# Fitting an antibody Fv to a putative phage-associated protein

The site on this putative phage-associated protein from Pseudomonadota posed a mixed chemical problem: methionines and phenylalanines needed burying, while nearby charges, amides and loop backbone needed polar partners. All structures and effects described here were computed, and none was confirmed by experiment.

Target, possibly a single domain: MIDGQPITLGGREFVAPPVPFSCMRRFADVFEGRATPTVEVMADIVFAALKRNYPDLDQKVFEDECLDVGNLNLAFRAVMQASSAREAAPSGEA

Starting Fv: VH: EVQLVESGGGLVQPGGSLRLSCAASGFTISSYSIHWVRQAPGKGLEWIGEIYAQDNYKNVHEKFKDRFTISVDKAKNSAYLQMNSLRAEDTAVYYCTREGEGLFLFFALDVWGQGTLVTVSS VL: DIQLTQSPSSLSASVGDRVTITCRASESYFGILPHFIQWYQQKPGKAPKLLIYAASSLQSGVPSRFSGSGSGTDFTLTISSLQPEDFATYYCQQLLFGGTFGQGTKLEIK

This is the structural model for those sequences.
Amino acid sequence: MIDGQPITLGGREFVAPPVPFSCMRRFADVFEGRATPTVEVMADIVFAALKRNYPDLDQKVFEDECLDVGNLNLAFRAVMQASSAREAAPSGEA
Amino acid sequence: EVQLVESGGGLVQPGGSLRLSCAASGFTISSYSIHWVRQAPGKGLEWIGEIYAQDNYKNVHEKFKDRFTISVDKAKNSAYLQMNSLRAEDTAVYYCTREGEGLFLFFALDVWGQGTLVTVSS
Amino acid sequence: DIQLTQSPSSLSASVGDRVTITCRASESYFGILPHFIQWYQQKPGKAPKLLIYAASSLQSGVPSRFSGSGSGTDFTLTISSLQPEDFATYYCQQLLFGGTFGQGTKLEIK
Repeated sequence: MIDGQPITLGGREFVAPPVPFSCMRRFADVFEGRATPTVEVMADIVFAALKRNYPDLDQKVFEDECLDVGNLNLAFRAVMQASSAREAAPSGEA
Repeated sequence: EVQLVESGGGLVQPGGSLRLSCAASGFTISSYSIHWVRQAPGKGLEWIGEIYAQDNYKNVHEKFKDRFTISVDKAKNSAYLQMNSLRAEDTAVYYCTREGEGLFLFFALDVWGQGTLVTVSS
Repeated sequence: DIQLTQSPSSLSASVGDRVTITCRASESYFGILPHFIQWYQQKPGKAPKLLIYAASSLQSGVPSRFSGSGSGTDFTLTISSLQPEDFATYYCQQLLFGGTFGQGTKLEIK
């Protein structure tokens, strides 16, 4: 289990780990601030992160039973919080 | 009409306790993230915490975790802020506010109550 | 914790002026911070009112003279032609790590 942010979605408890690099590459425009994520992109980012800790998690079941319009923002915040805790590497200001 | 109304403010002595209420109308309070925000006289806005009751999710700022608790009563369609061990610096107007639903998609507090004043004084 | 620092703390302007208020974040968070930045207007004795969400998106019912922009750590609220009803205090806010408000910018009539 990768350390991360605890969150409860649809009554099920999760530990949200940092986003995987493949997810950051897939959605580079969002992570670099060039595009606003759609609801679908936010859900995909959340699932990609949770899949690291829950390899048997089915995306359709997760989106149907755990995520909803009321908690997607909370889920996305948890994943981004976990990801920014891992981004403690020195910035390259020169 | 979507509305939040705070109540329960008043004068309290240092070390005392007070419970603030936030009654929702026009929407189901447990289906939204509800936030508490305060504002000391002449000062800026300060976030206290949030609750999303449908999923039993709470997040209270570290500054307040030991003294303040947020809860929801679904049957009364109301949120509460329980404040214990009150201090003079807790004197403020306390607002409850709603995080926007999925149509906004972006982390905004779109409905605010009118606020309730808490004064902590000897 | 993330800190938001507004500049200026207060500002005097005349009706019809173009006004710019800035908000600087202590961290950039991969460039995603704009998705979590809001602006609020507060008039004396009233609750705050949402103006801008996601750094640049205008809330329904807010006049088009208000606009927001920014990326990385630097965000601005602009009023293109100041009206009498725009004299208020303005707050930036983020909701990525709980919530954080800037200290506010008081916009006064000159």

Numbering is sequential along each chain. Binder residues carry VH or VL, and all others are the target's. Each round modified the incumbent, the best design so far.

## 1. VH D55Y + VL P34K

VH Asp55, in CDR-H2, touched Thr8 and Leu9 and hydrogen-bonded to Gly10 and Asn71. VL Pro34, in CDR-L1, had no stable contact. The variant was predicted to bind more strongly and became the incumbent.

VH Tyr55 hydrogen-bonded to Asp68 and lay against Gly70, Asn71 and Leu74, while VL Lys34 bonded to Gly33's backbone. Either new anchor could have helped.

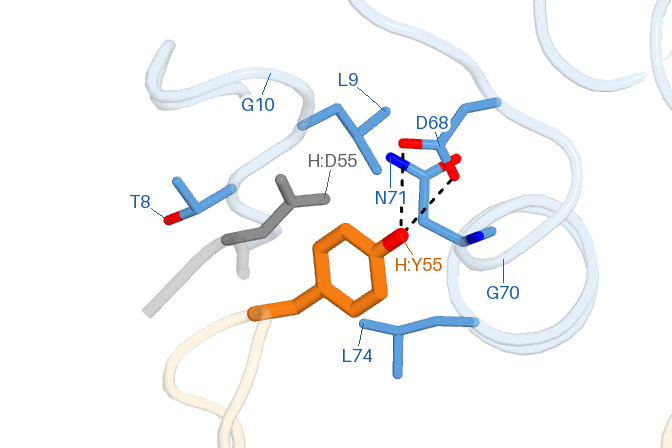
VH D55Y near Asp68, Gly70 and Asn71, with the old side chain gray, the new orange and target residues blue. In every panel, a dashed line is a polar contact in that particular model; only those that persist from model to model count as bonds in the text.

## 2. VL K34Y + VL L96R

VL Lys34 held Gly33, while VL Leu96, in CDR-L3, packed against Met80 and Gln81. As modeled, the pair severely impaired binding.

The Fv shifted, VL Tyr34 found no lasting partner, and VL Arg96 only grazed the helix. A charged side chain probably covered Met80 poorly.

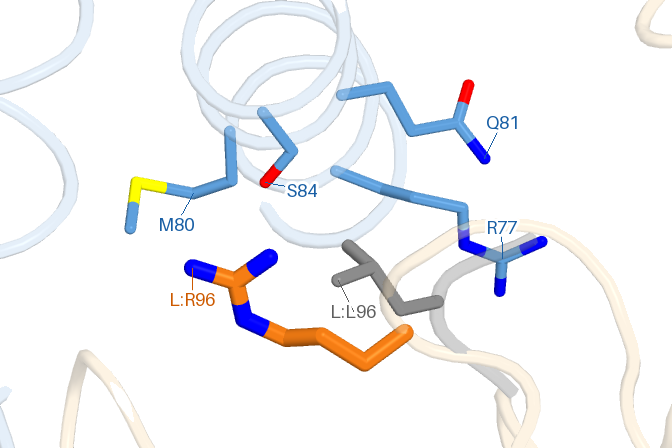
VL L96R with Arg77, Met80, Gln81 and Ser84.

## 3. VH F106Y + VH F107L

In CDR-H3, VH Phe106 contacted Met42 and Asn73, and VH Phe107 contacted Asn73, Phe76 and Arg77. I read the prediction as a loss for binding.

The pose moved, and these positions gave up Met42 and Phe76, suggesting poorer hydrophobic burial.

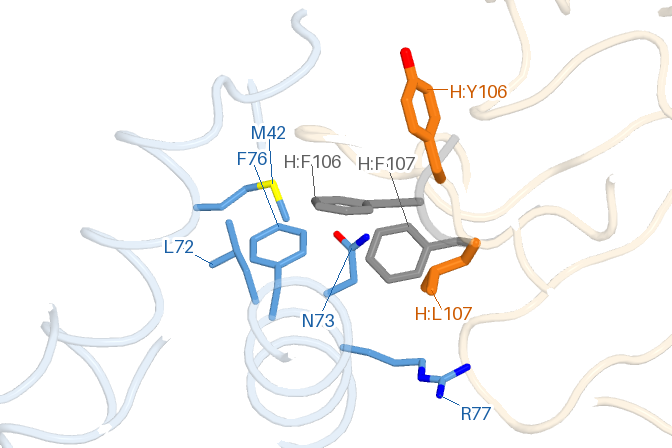
VH F106Y + VH F107L with Met42, Asn73, Phe76 and Arg77.

## 4. VH Y57R + VL Y29I

VH Tyr57 rested on Leu74, and VL Tyr29 on Ser84. With both replaced, computed binding worsened.

Both contacts survived, and VH Arg57 added a hydrogen bond to Pro6's backbone, so the contacts left the decline unexplained.

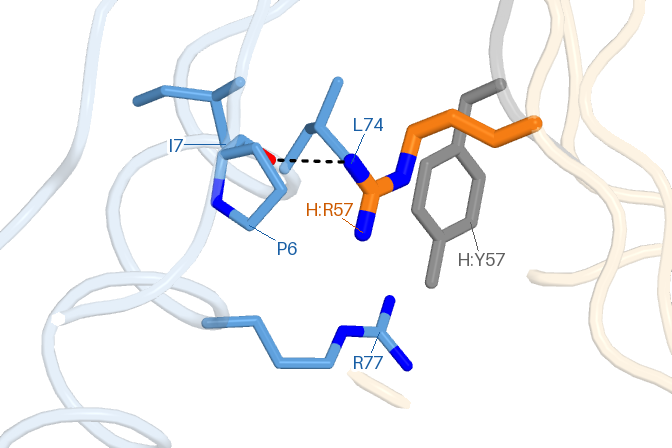
VH Y57R with Pro6, Leu74 and Arg77.

## 5. VH Y57L + VL L96M

VH Tyr57 covered Leu74, and VL Leu96 covered Met80 and Gln81. In simulations, the variant was predicted to bind less favorably than the incumbent.

VH Leu57 scarcely reached Leu74, VL Met96 kept its backbone bond but lost packing against Gln81, and VH Tyr55 released Asp68. Hydrophobicity alone apparently could not replace shape.

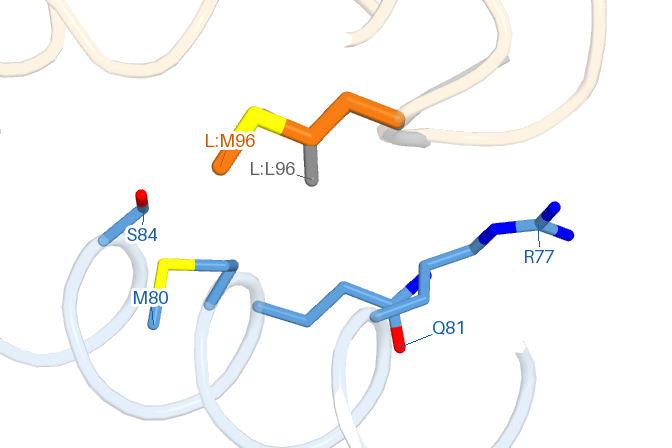
VL L96M with Met80 and Gln81.

## 6. VH F106T + VL F97Y

VH Phe106 lay against Met42 and Asn73, and VL Phe97 against Gln81 and Ser84. The variant was expected to bind less strongly.

VH Thr106 retained only Asn73, while VL Tyr97 merely brushed Gln81. The added hydroxyl may have disturbed the ring's seating on the helix.

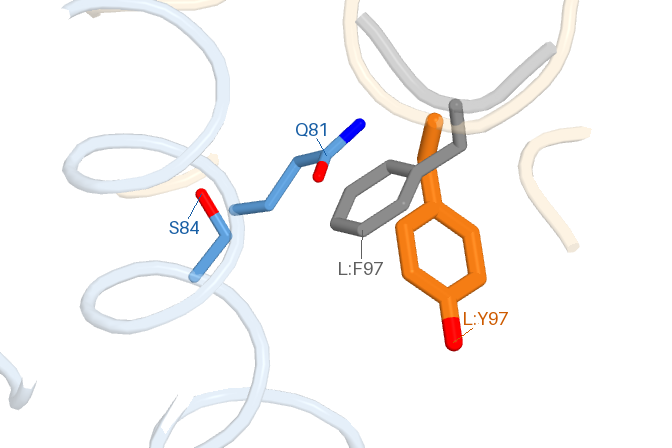
VL F97Y with Gln81 and Ser84.

## 7. VL G31D + VL L96P

VL Gly31 skimmed Phe31, Glu32 and Gly33, while VL Leu96 made a backbone hydrogen bond to Gln81. The modeled pair appeared to damage binding badly.

No reliable pose emerged, so explanations were speculative. Proline lacks a backbone NH, and aspartate might have repelled Glu32.

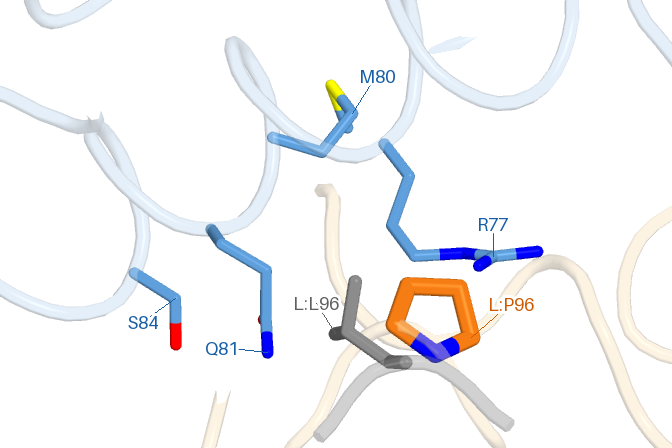
VL L96P with Met80 and Gln81.

## 8. VH F106N + VL H35F

VH Phe106 touched Met42 and Asn73, while VL His35 packed against Val30 and bonded to its backbone. I counted this as a predicted gain, and both changes were carried forward.

VL Phe35 spread across Val30, Ala35, Thr36 and Pro37. VH Asn106 hardly met the target, but neighboring VH Leu105 settled onto Pro37, Met42 and Phe76. Better burial of this largely nonpolar patch seemed the likely benefit.

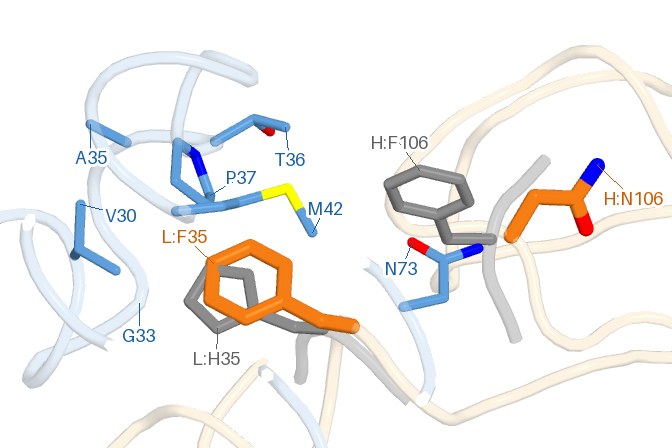
VL H35F + VH F106N with Val30, Pro37, Met42 and Asn73.

## 9. VH Y55I + VL F35Y

VH Tyr55 bonded to Asp68, and VL Phe35 covered Val30 and Ala35 through Pro37. Predicted binding declined.

VL Tyr35 added backbone bonds to Val30 and Ala35, but the pose shifted and VH Ile55 moved toward Thr8. Losing the hydroxyl that suited Asp68 may have outweighed those bonds.

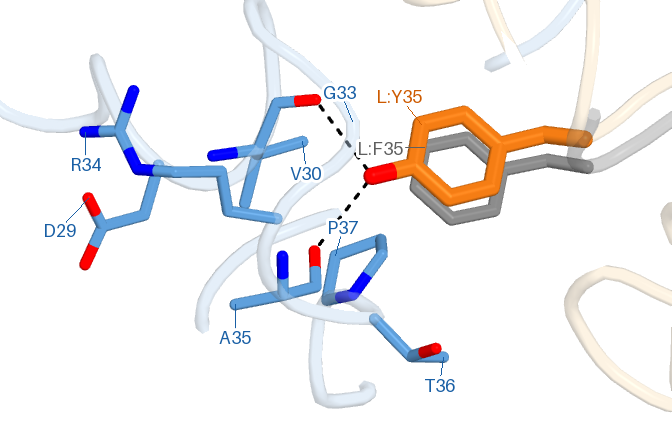
VL F35Y with Val30, Ala35, Thr36 and Pro37.

## 10. VH L105F + VL F97P

VH Leu105 nestled among Pro37, Met42 and Phe76, with a backbone bond to Asn73. VL Phe97 covered Gln81 and Ser84. The variant's modeled binding was far less favorable than the incumbent's.

VH Phe105 reached Thr36 but lost Met42 and Asn73, and VL Pro97 made no stable contact. The ring perhaps fitted less well than leucine, while proline left the helix exposed.

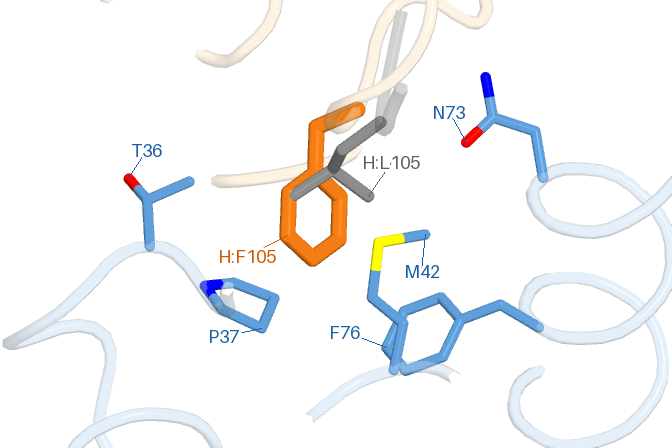
VH L105F with Pro37, Met42 and Phe76.

## 11. VH S31N + VH N106L

VH Ser31, in CDR-H1, had no persistent partner, and VH Asn106 only grazed Asn73. The variant was predicted to bind more weakly.

VH Asn31 stayed unengaged. VH Leu106 took Met42, while VH Leu105 lost Pro37, Met42 and Phe76, suggesting that the neighbors competed for one patch.

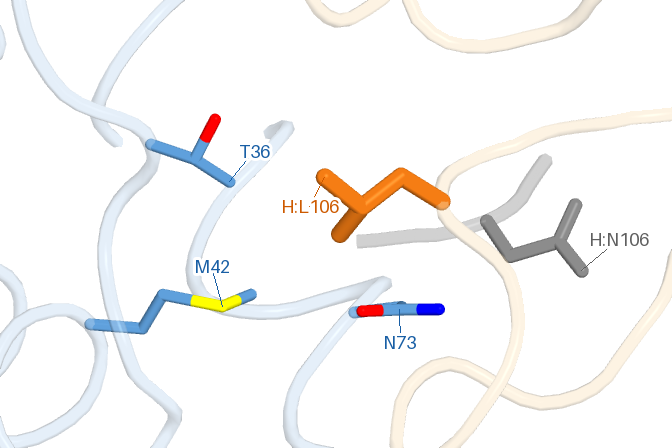
VH N106L with Thr36, Met42 and Asn73.

## 12. VH Y55P + VL L96H

VH Tyr55 engaged Asp68, Gly70, Asn71 and Leu74, while VL Leu96 sat on Met80 and Gln81. As modeled, the pair greatly impaired binding.

VL His96 preserved those contacts and added a bond to Ser84. VH Pro55, however, abandoned Asp68, and VH Tyr52 and VH Tyr57 lost contacts too, making a disrupted CDR-H2 the likelier cause.

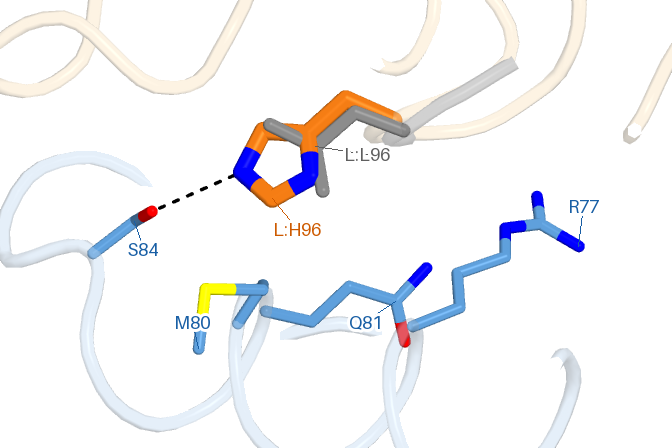
VL L96H with Met80, Gln81 and Ser84.

## 13. VH E99D + VL F35T

VH Glu99 formed a salt bridge with Arg77, and VL Phe35 spanned Val30 and the adjoining loop. To my eye, this was a large predicted loss.

The bridge survived, but the pose shifted, VL Thr35 only skimmed Thr36 and Pro37, and VH Leu105 lost its packing. Threonine was probably too small for this surface.

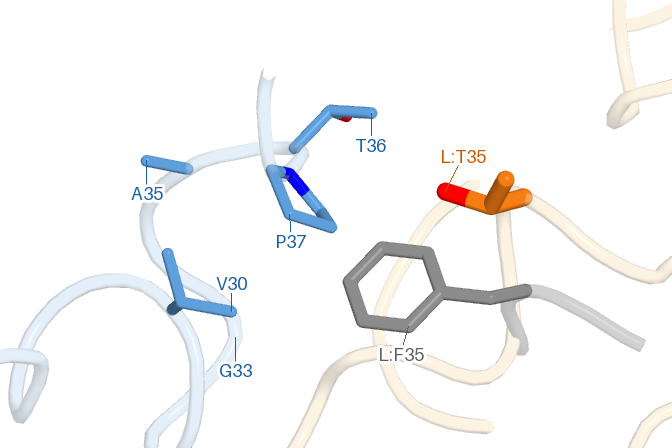
VL F35T with Val30, Thr36 and Pro37.

## 14. VH F104E + VL F30L

VH Phe104 packed against Val39, Val69 and Leu72, and VL Phe30 against Met24. Computed binding improved, and the variant became the incumbent.

VL Leu30 kept Met24, while VH Glu104 exchanged its packing for a backbone bond to Asn73. Since that bond needed no carboxylate, the contacts did not clearly explain the gain.

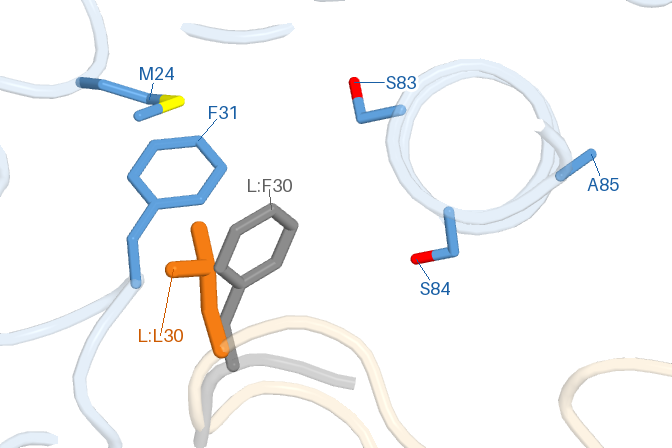
VL F30L with Met24 and Phe31.

## 15. VL Y29F + VL L96R

VL Tyr29 touched Ser84, and VL Leu96 held Met80 and Gln81. In simulations of the complex, the variant was predicted to bind much less favorably.

In a shifted pose, VL Phe29 reached Met24, Phe31 and Ser83, while VL Arg96 bonded to Ser84 and formed a salt bridge with Glu87. These apparently could not compensate for leaving Met80 and Gln81.

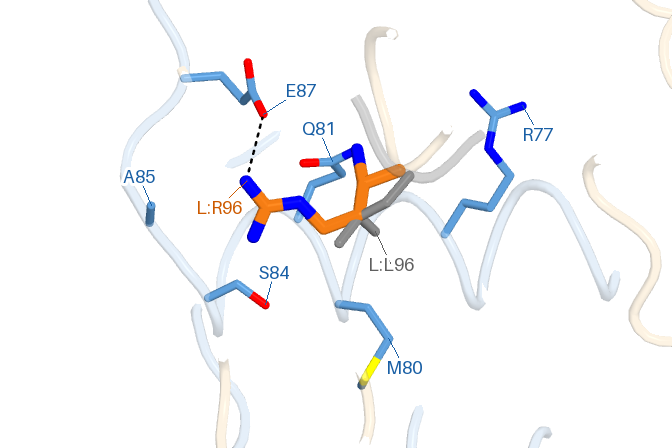
VL L96R with Met80, Gln81, Ser84 and Glu87.

## 16. VH L105A + VL F97I

VH Leu105 contacted Pro37, Met42 and Phe76, while VL Phe97 rested on Gln81 and Ser84. The variant was expected to bind far more weakly.

VH Ala105 lost contact, VL Ile97 only brushed Ser84, and VH Phe107 left Arg77 for Met42 and Phe76. Both replacements probably lacked the necessary reach.

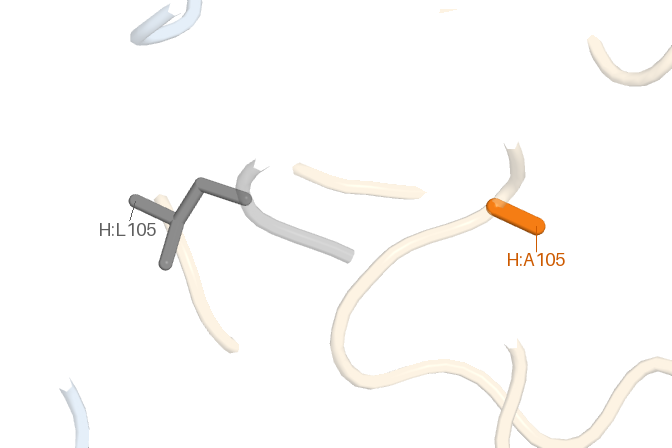
VH L105A, with the old binder superposed on the new pose and no target residue near enough to draw.

## The resulting design

The best design came from round 14 and carried VH D55Y + F104E + F106N and VL F30L + P34K + H35F. It was predicted to bind far better than the start, with a confidently modeled interface.

Final Fv: VH: EVQLVESGGGLVQPGGSLRLSCAASGFTISSYSIHWVRQAPGKGLEWIGEIYAQYNYKNVHEKFKDRFTISVDKAKNSAYLQMNSLRAEDTAVYYCTREGEGLELNFALDVWGQGTLVTVSS VL: DIQLTQSPSSLSASVGDRVTITCRASESYLGILKFFIQWYQQKPGKAPKLLIYAASSLQSGVPSRFSGSGSGTDFTLTISSLQPEDFATYYCQQLLFGGTFGQGTKLEIK

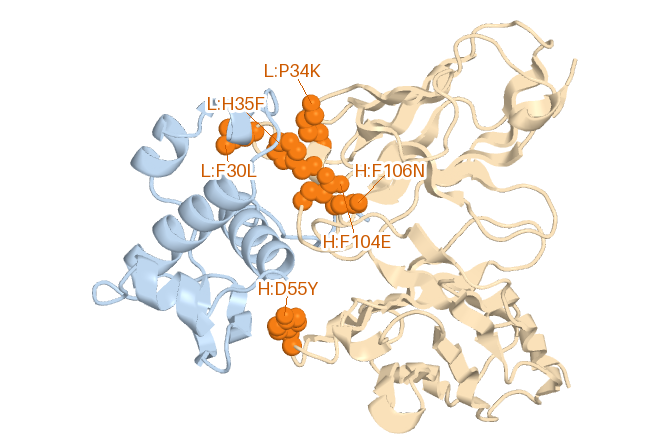
The final complex, with the target pale blue, the binder pale orange and changed side chains as orange spheres.

## What this target wants

Because changes came in pairs, preferences at single positions remained inferences. The predictions favored closely fitted nonpolar side chains: VH Leu105 on Pro37, Met42 and Phe76, VL Phe35 on Val30 and Pro37, VL Leu96 on Met80, and VL Phe97 along Gln81 and Ser84. VL Ile32 and VL Phe36, both unchanged, also covered Met80.

Around that core, they favored VH Tyr55 bonding to Asp68, VH Tyr57 and VH Phe107 beside Arg77, VL Lys34 at Gly33, and a lightly engaged VH Asn106. VH Glu50, never varied, supplied a salt bridge to Arg77.

They disfavored variants that introduced proline at these anchors, put arginine at VL 96, shrank VH Leu105 or VL Phe35, or gained polar bonds at the expense of established packing.